# Editing a minibinder against a DUF5615 domain-containing protein

The surface that this minibinder covered on its target, a bacterial DUF5615 domain-containing protein, included a helix, a strand and nearby loops. It offered aromatic rings, small polar side chains, positive charge and exposed backbone. The 92-residue binder met it with helices 1 and 2.

Target sequence: MARFLADENFNNQIVRGILRQSPDIDIVRVQDVDLSGADDPTVLAWASQEGRIVLTHDVATMTTFAYQRIQAGLSMPGLFEVSRRVPVGLAIEEIILIAECSIEGEWEGQVIFLPLR

Starting binder sequence: QNFKNALEAQMYIHEVGLGKGILSEDDVEEIFRISNRAPNIHLYPEEDIKAWLKALKKILKKVDEYKVRDAIEYFIYLFEERLKEIEREKNQ

Predicted structure:
Amino acid sequence: MARFLADENFNNQIVRGILRQSPDIDIVRVQDVDLSGADDPTVLAWASQEGRIVLTHDVATMTTFAYQRIQAGLSMPGLFEVSRRVPVGLAIEEIILIAECSIEGEWEGQVIFLPLR
Amino acid sequence: QNFKNALEAQMYIHEVGLGKGILSEDDVEEIFRISNRAPNIHLYPEEDIKAWLKALKKILKKVDEYKVRDAIEYFIYLFEERLKEIEREKNQ
């Protein structure tokens, strides 16, 4: 089952909705793991050590640093970009489906924009 | 510049296309949703591939910067090659 780290500005309604519908999904927030105010490289390095996919709304800077990790040959378990225009319910549904249907490590080195459909 | 794989093309679209304001976030998002289907292109029906090509070509018309155009054309060529393959299969 895929594991997640929600970046600091990720919509908390999505995180709470995921856990309400599927409490077995392992998702934590940057602010819950003492990473508040940490820069993107630090967040990505922590997520890599934990084997967690990062959830973000930040297309510009987070994606840049994810690509830098890949180019450096460093682990990047995955980065999921969720547009702020995606309805909360659709984001919840998509992330639950991915978590339950994905093999661990399936998203290594990938930057994916949700929804997949 | 020619792009050797999907990752190189996607990175250029993001870093230069979005980063220099050549492409909007919506356009980059649409390109990525389409291009992320390339590894599994054989799983999709012909009509989906044609629709995705049309969307990529529509975005391409808005872009004058040659290397950003080349990055988008990388995916257009992959999807066009799949359509040619489908046409050959119909003739067998």

All structures and binding effects described here were computed, and none was measured in an experiment. Each step was made on the best design so far and compared with it.

## Step 1: R33Y

The edit R33Y, in binder helix 2, ranked worse than the starting design and was dropped. Arginine had grazed the target's F113 and P115, whereas tyrosine grazed P115, L116 and R117. Binder R37 also gained packing against target L116, so the contacts did not explain the decline.

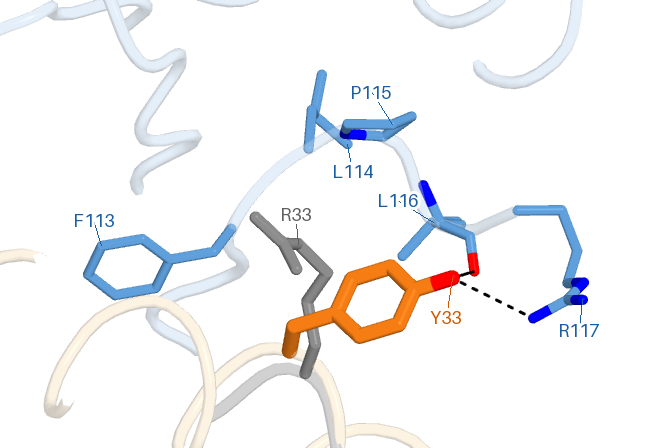
R33Y beside target F113 to R117, with the old side chain gray, the new one orange and the target's residues blue. Dashes in these pictures mark polar contacts in a single prediction; only those that persist from model to model count as bonds in the text.

## Step 2: H14Y

The predicted effect of H14Y, in binder helix 1, was strongly negative. Histidine had formed a hydrogen bond to the backbone of target V59 while nestling against A60, T63, T64 and Y67. The variant could not be placed reliably on the target. Tyrosine was probably too long to reproduce that fit, and histidine stayed.

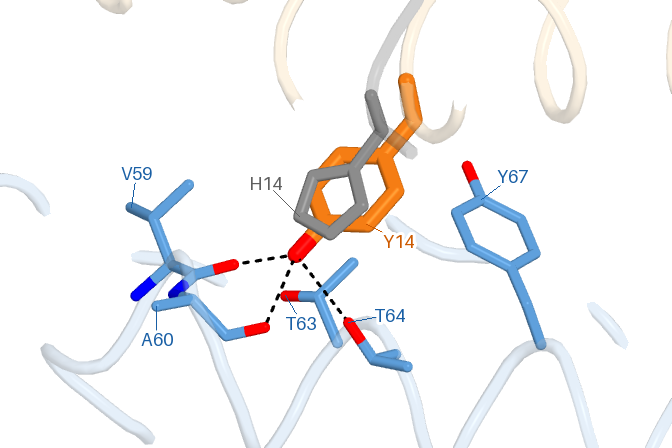
H14Y among target V59, A60, T63, T64 and Y67.

## Step 3: Y12F and H14L

With Y12F and H14L in helix 1, the binder was predicted to bind worse, and neither edit was kept. Its position on the target became uncertain. Binder Y12 had made no lasting target contact, so suspicion fell on the leucine, whose side chain could not bond to the backbone of target V59. Neither edit was tested alone, however.

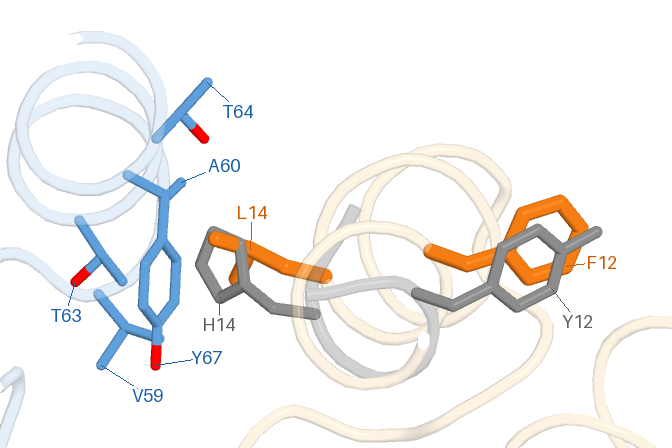
H14L and Y12F with target V59, A60, T63, T64 and Y67.

## Step 4: E25K

Reversing a charge in binder helix 2 with E25K gave a design that ranked worse and was set aside. Glutamate had only brushed target V59, too little contact to explain why the variant lacked a dependable pose. A positive charge may have been unwelcome near a surface carrying arginines.

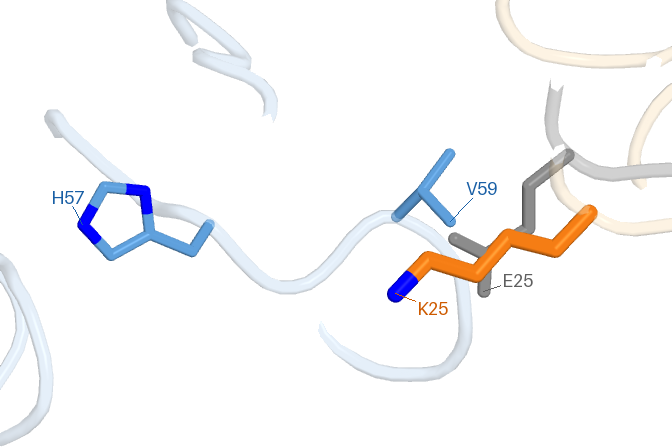
E25K near target H57 and V59.

## Step 5: R37Q

The predicted effect of R37Q, in binder helix 2, was about neutral, so the starting design remained the best design so far. Arginine's hydrogen bond to the backbone of target L116 gave way to a faint contact, while binder R33 settled against target R117. Either the bond contributed little or the new packing offset its loss.

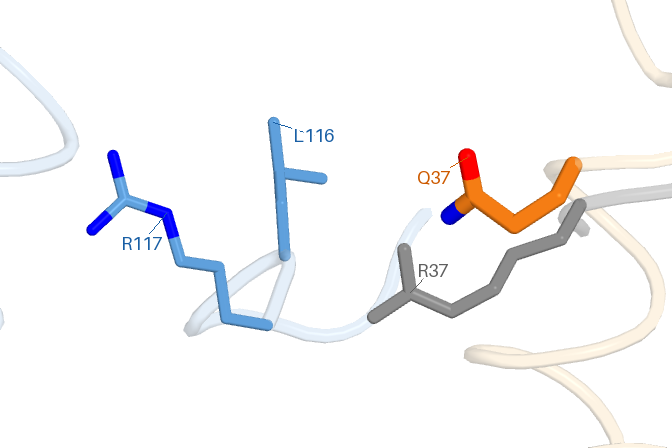
R37Q beside target L116 and R117.

## Step 6: N36K

N36K, in binder helix 2, had a negative predicted effect and was discarded. Asparagine had lain in light contact with target V111, I112 and F113. No trustworthy arrangement emerged for the variant, but a long side chain ending in a positive charge may have suited this largely nonpolar stretch poorly.

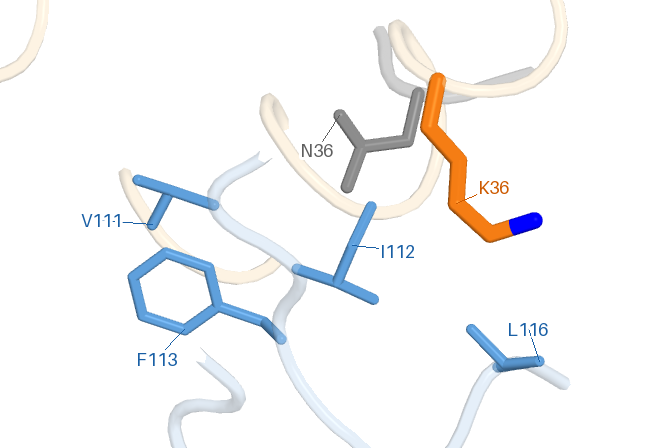
N36K with target V111, I112, F113 and L116.

## Step 7: H14N

The binder carrying H14N in helix 1 was predicted to bind worse, and histidine again stayed. The variant's placement was unresolved. Asparagine can form hydrogen bonds, but it may have been too small to reach the backbone of target V59 while also covering the adjacent helix. Together, the tyrosine, leucine and asparagine variants suggested that both the shape and the polarity of histidine mattered.

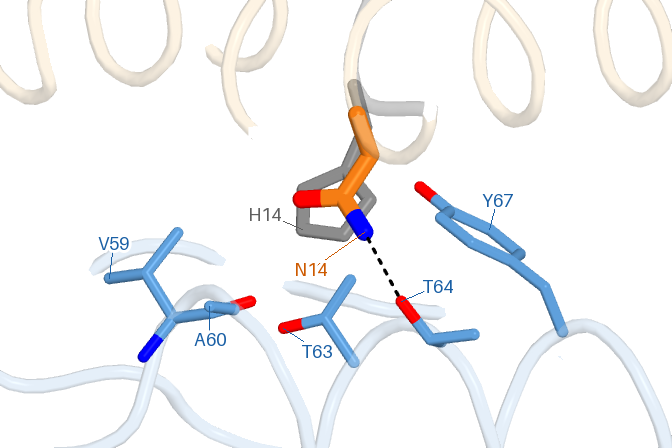
H14N among target V59, A60, T63, T64 and Y67.

## Step 8: M11I

M11I, in binder helix 1, ranked better and was carried forward in the new best design so far. Like methionine, isoleucine rested against target Y67 and Q71. The gains appeared in helix 2, where binder E25 now pressed against target V59 and binder N36 formed a hydrogen bond to the backbone of target V111. The stiffer, branched side chain may have seated the whole binder more favorably.

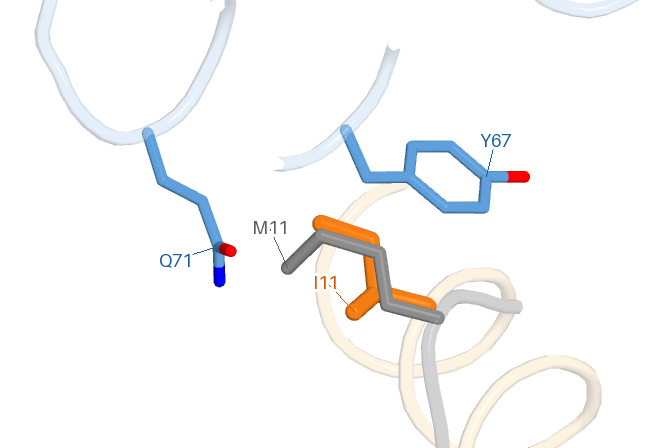
M11I beside target Y67 and Q71.

## Step 9: D26Q and F32W

Combining D26Q and F32W in binder helix 2 gave a design that ranked far worse than the M11I design and was not kept. Binder D26 had formed a salt bridge with target R85, and binder F32 had lain against target Y67 and F113. The variant had no reliable pose. The lost charge, the larger ring or both could have been responsible.

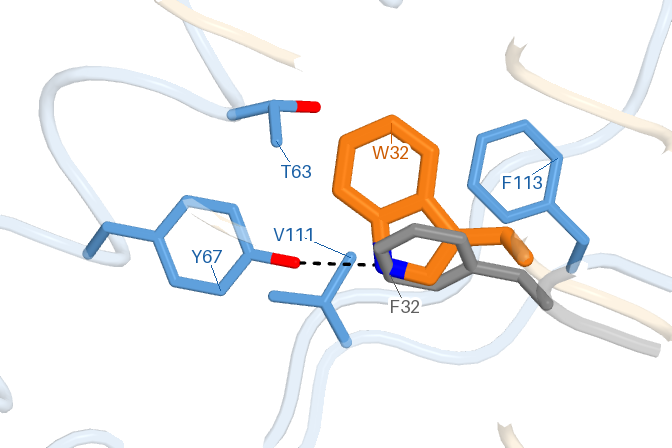
F32W with target T63, Y67, V111 and F113.

## Step 10: F32W and R33K

The predicted effect of F32W with R33K, both in binder helix 2, was strongly negative, and the pair was dropped. In the best design so far, binder R33 bonded to the backbone of target P115, next to the aromatic packing of binder F32. The new contacts could not be established. Tryptophan's presence in both this step and the previous one suggested crowding, although it was never tested alone.

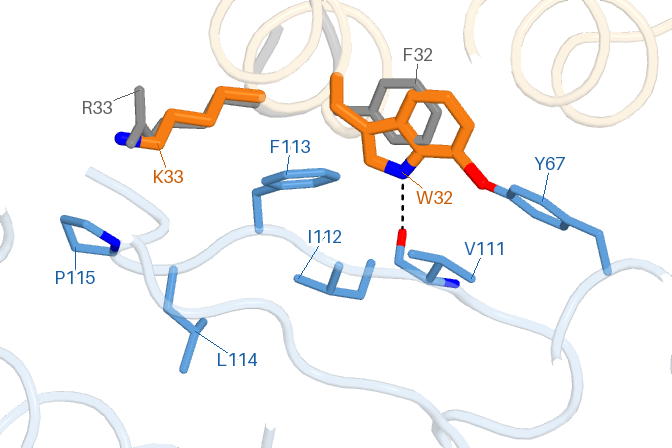
F32W and R33K with target Y67 and V111 to P115.

## Step 11: I11E and F32D

With I11E in helix 1 and F32D in helix 2, the binder was predicted to bind far worse, and both edits were discarded. The original side chains had shared target Y67, with isoleucine also meeting Q71 and phenylalanine meeting F113. The variant found no convincing placement. Burying acids in place of nonpolar groups was probably costly, though the two effects could not be separated.

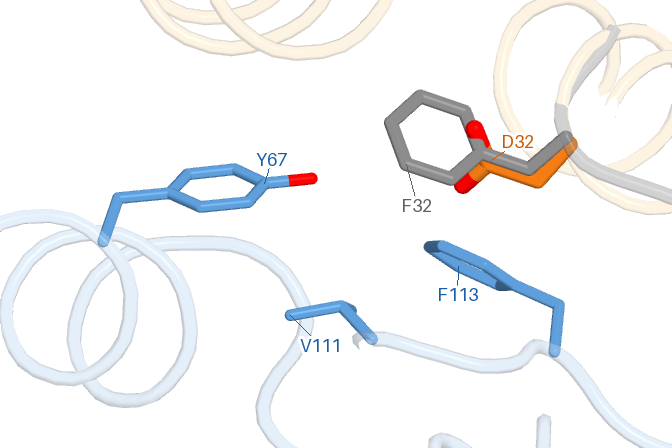
F32D with target Y67, V111 and F113, the variant laid onto the earlier design's pose.

## Step 12: L18V

L18V, in binder helix 1, ranked far worse, so leucine stayed. It had only skimmed target V59, a contact that did not explain so large a decline or the variant's uncertain pose. Valine is shorter and less favorable in helices, so it may have lost reach or unsettled the binder itself.

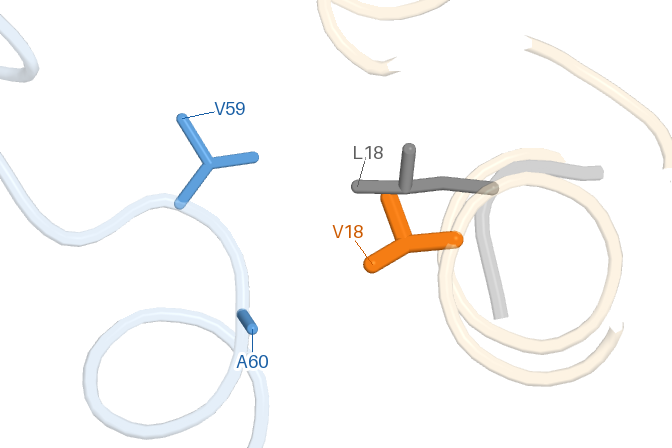
L18V near target V59 and A60.

## Step 13: R33Y

Made this time on the M11I design, R33Y in helix 2 had a negative predicted effect and was not retained. Tyrosine traded the bond to the backbone of target P115 for packing and a backbone hydrogen bond at R117. Meanwhile, binder E25 lost its packing against target V59, and binder N36 lost both its bond to target V111 and its packing against I112. The losses apparently outweighed the local gain.

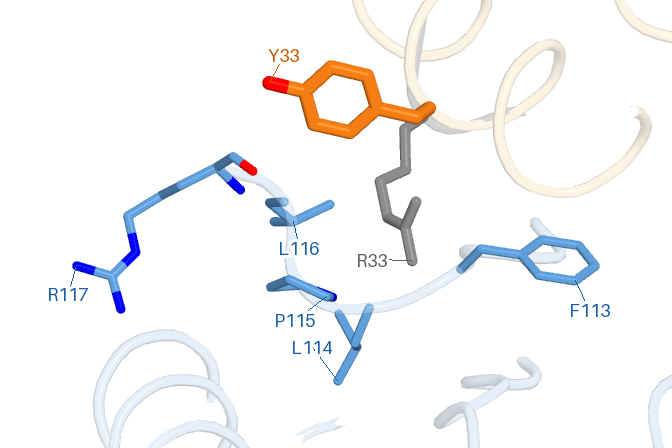
R33Y beside target F113, L114, P115, L116 and R117.

## Step 14: Q10M and R33K

The binder with Q10M in helix 1 and R33K in helix 2 ranked worse and was set aside. Position 10 remained in marginal contact with target Y67. Lysine lacked arginine's bond to the backbone of target P115 and merely brushed F113 to P115. Binder N36 moved its backbone bond from target V111 to F113, and binder E25 lost its packing against target V59. These changes hinted at the lysine without isolating it.

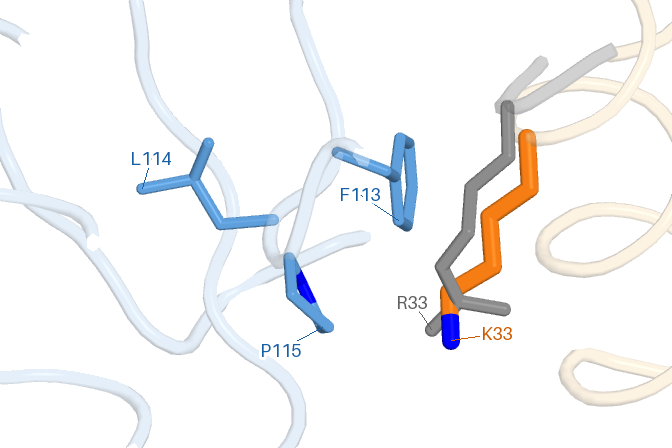
R33K beside target F113, L114 and P115.

## Step 15: Q10A and I11L

Q10A and I11L, neighbors in binder helix 1, had a strongly negative predicted effect and were dropped. Glutamine had scarcely reached target Y67, whereas isoleucine had fitted against Y67 and Q71. The variant could not be positioned with confidence. Leucine differs from isoleucine only in its branching, so shape may have mattered here, although the alanine could also have contributed.

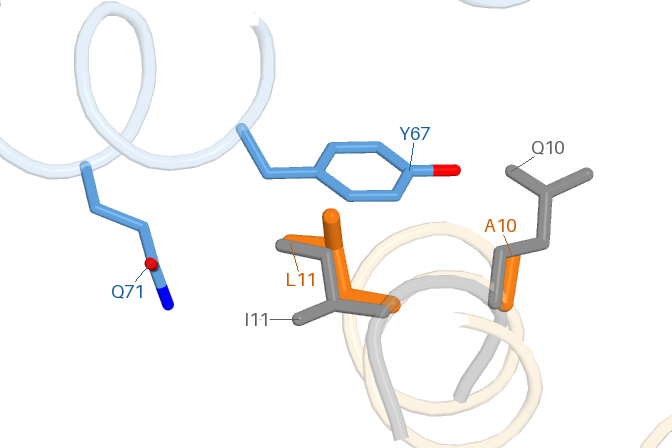
I11L and Q10A with target Y67 and Q71, the variant laid onto the earlier design's pose.

## Step 16: F32Y

With F32Y in helix 2, the binder was predicted to bind far worse, and phenylalanine stayed. The edit added only a hydroxyl to the ring that had met target Y67 and F113, yet it left the pose in doubt. Alongside the tryptophan and aspartate variants, this suggested a snug nonpolar site with little tolerance for extra bulk or polarity.

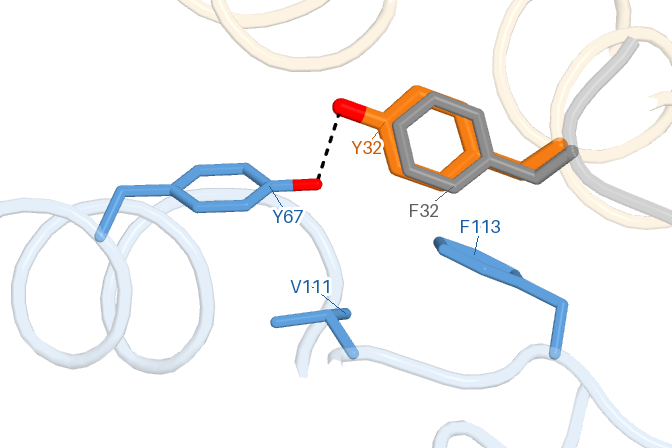
F32Y with target Y67, V111 and F113.

## Step 17: R33Y and N36Q

Together, R33Y and N36Q in binder helix 2 ranked far better, and both were kept. Tyrosine lay against target P115, replacing arginine's backbone bond there. Asparagine had bonded to the backbone of target V111 and leaned on I112, whereas the longer glutamine bonded to the backbone of F113 and packed against that residue. Binder L18 gained packing against target A60, and binder E29 took over from E25 against target V59.

R33Y alone had ranked worse on the same design, so adding N36Q made the difference, perhaps by shifting helix 2 enough for tyrosine to fit against proline. Whether N36Q would have helped alone was not tested.

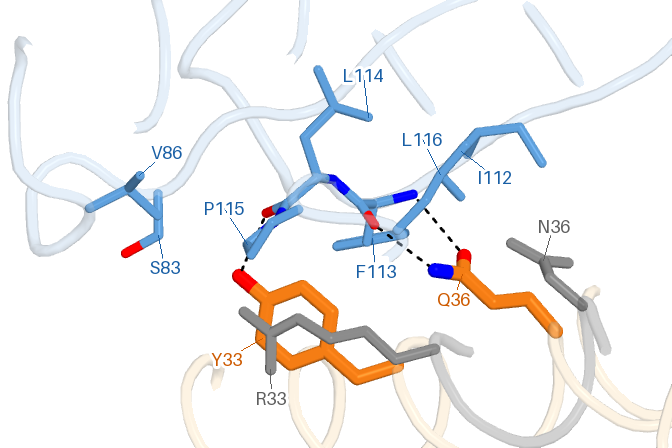
R33Y and N36Q with target S83, V86 and I112 to L116.

## The design with M11I, R33Y and N36Q

The best design overall carried M11I, R33Y and N36Q. It ranked far better than the starting design, and its interface was predicted with confidence.

Final binder sequence: QNFKNALEAQIYIHEVGLGKGILSEDDVEEIFYISQRAPNIHLYPEEDIKAWLKALKKILKKVDEYKVRDAIEYFIYLFEERLKEIEREKNQ

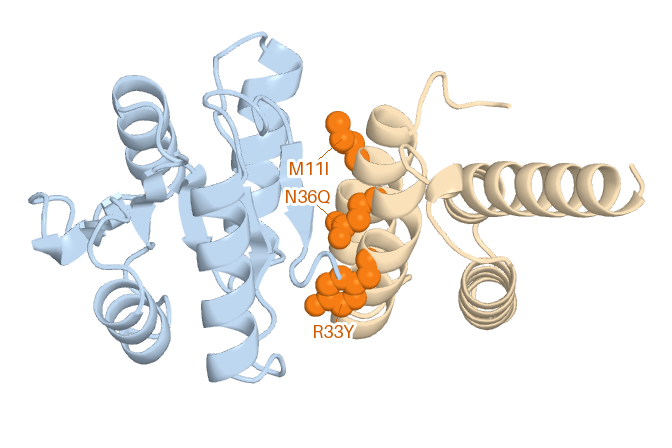
The whole final complex, with the target pale blue, the binder pale orange and the side chains changed by M11I, R33Y and N36Q as orange spheres.

## What this target wanted from a binder

On binder helix 1, the predictions favored a branched, nonpolar isoleucine at position 11 against target Y67 and Q71, histidine at 14 linking the target's helix and the backbone of V59, and leucine at 18 against A60. Binder E15 formed a hydrogen bond to target T64 but was never varied.

On helix 2, they favored phenylalanine at 32 against target Y67 and F113, with tyrosine at 33 and glutamine at 36 as a pair meeting P115 and F113. Acidic side chains completed this face, although neither was tested alone: binder D26 paired with target R85, and binder E29 bonded to target S83 while lying against V59 and F113. Binder R37 reached the backbone of target L116, but glutamine served about as well in the starting design.

The predictions argued against replacing binder H14, adding bulk or polarity at 32, shortening 18 to valine, placing lysine at 25 or 36, or introducing tyrosine at 33 without glutamine at 36.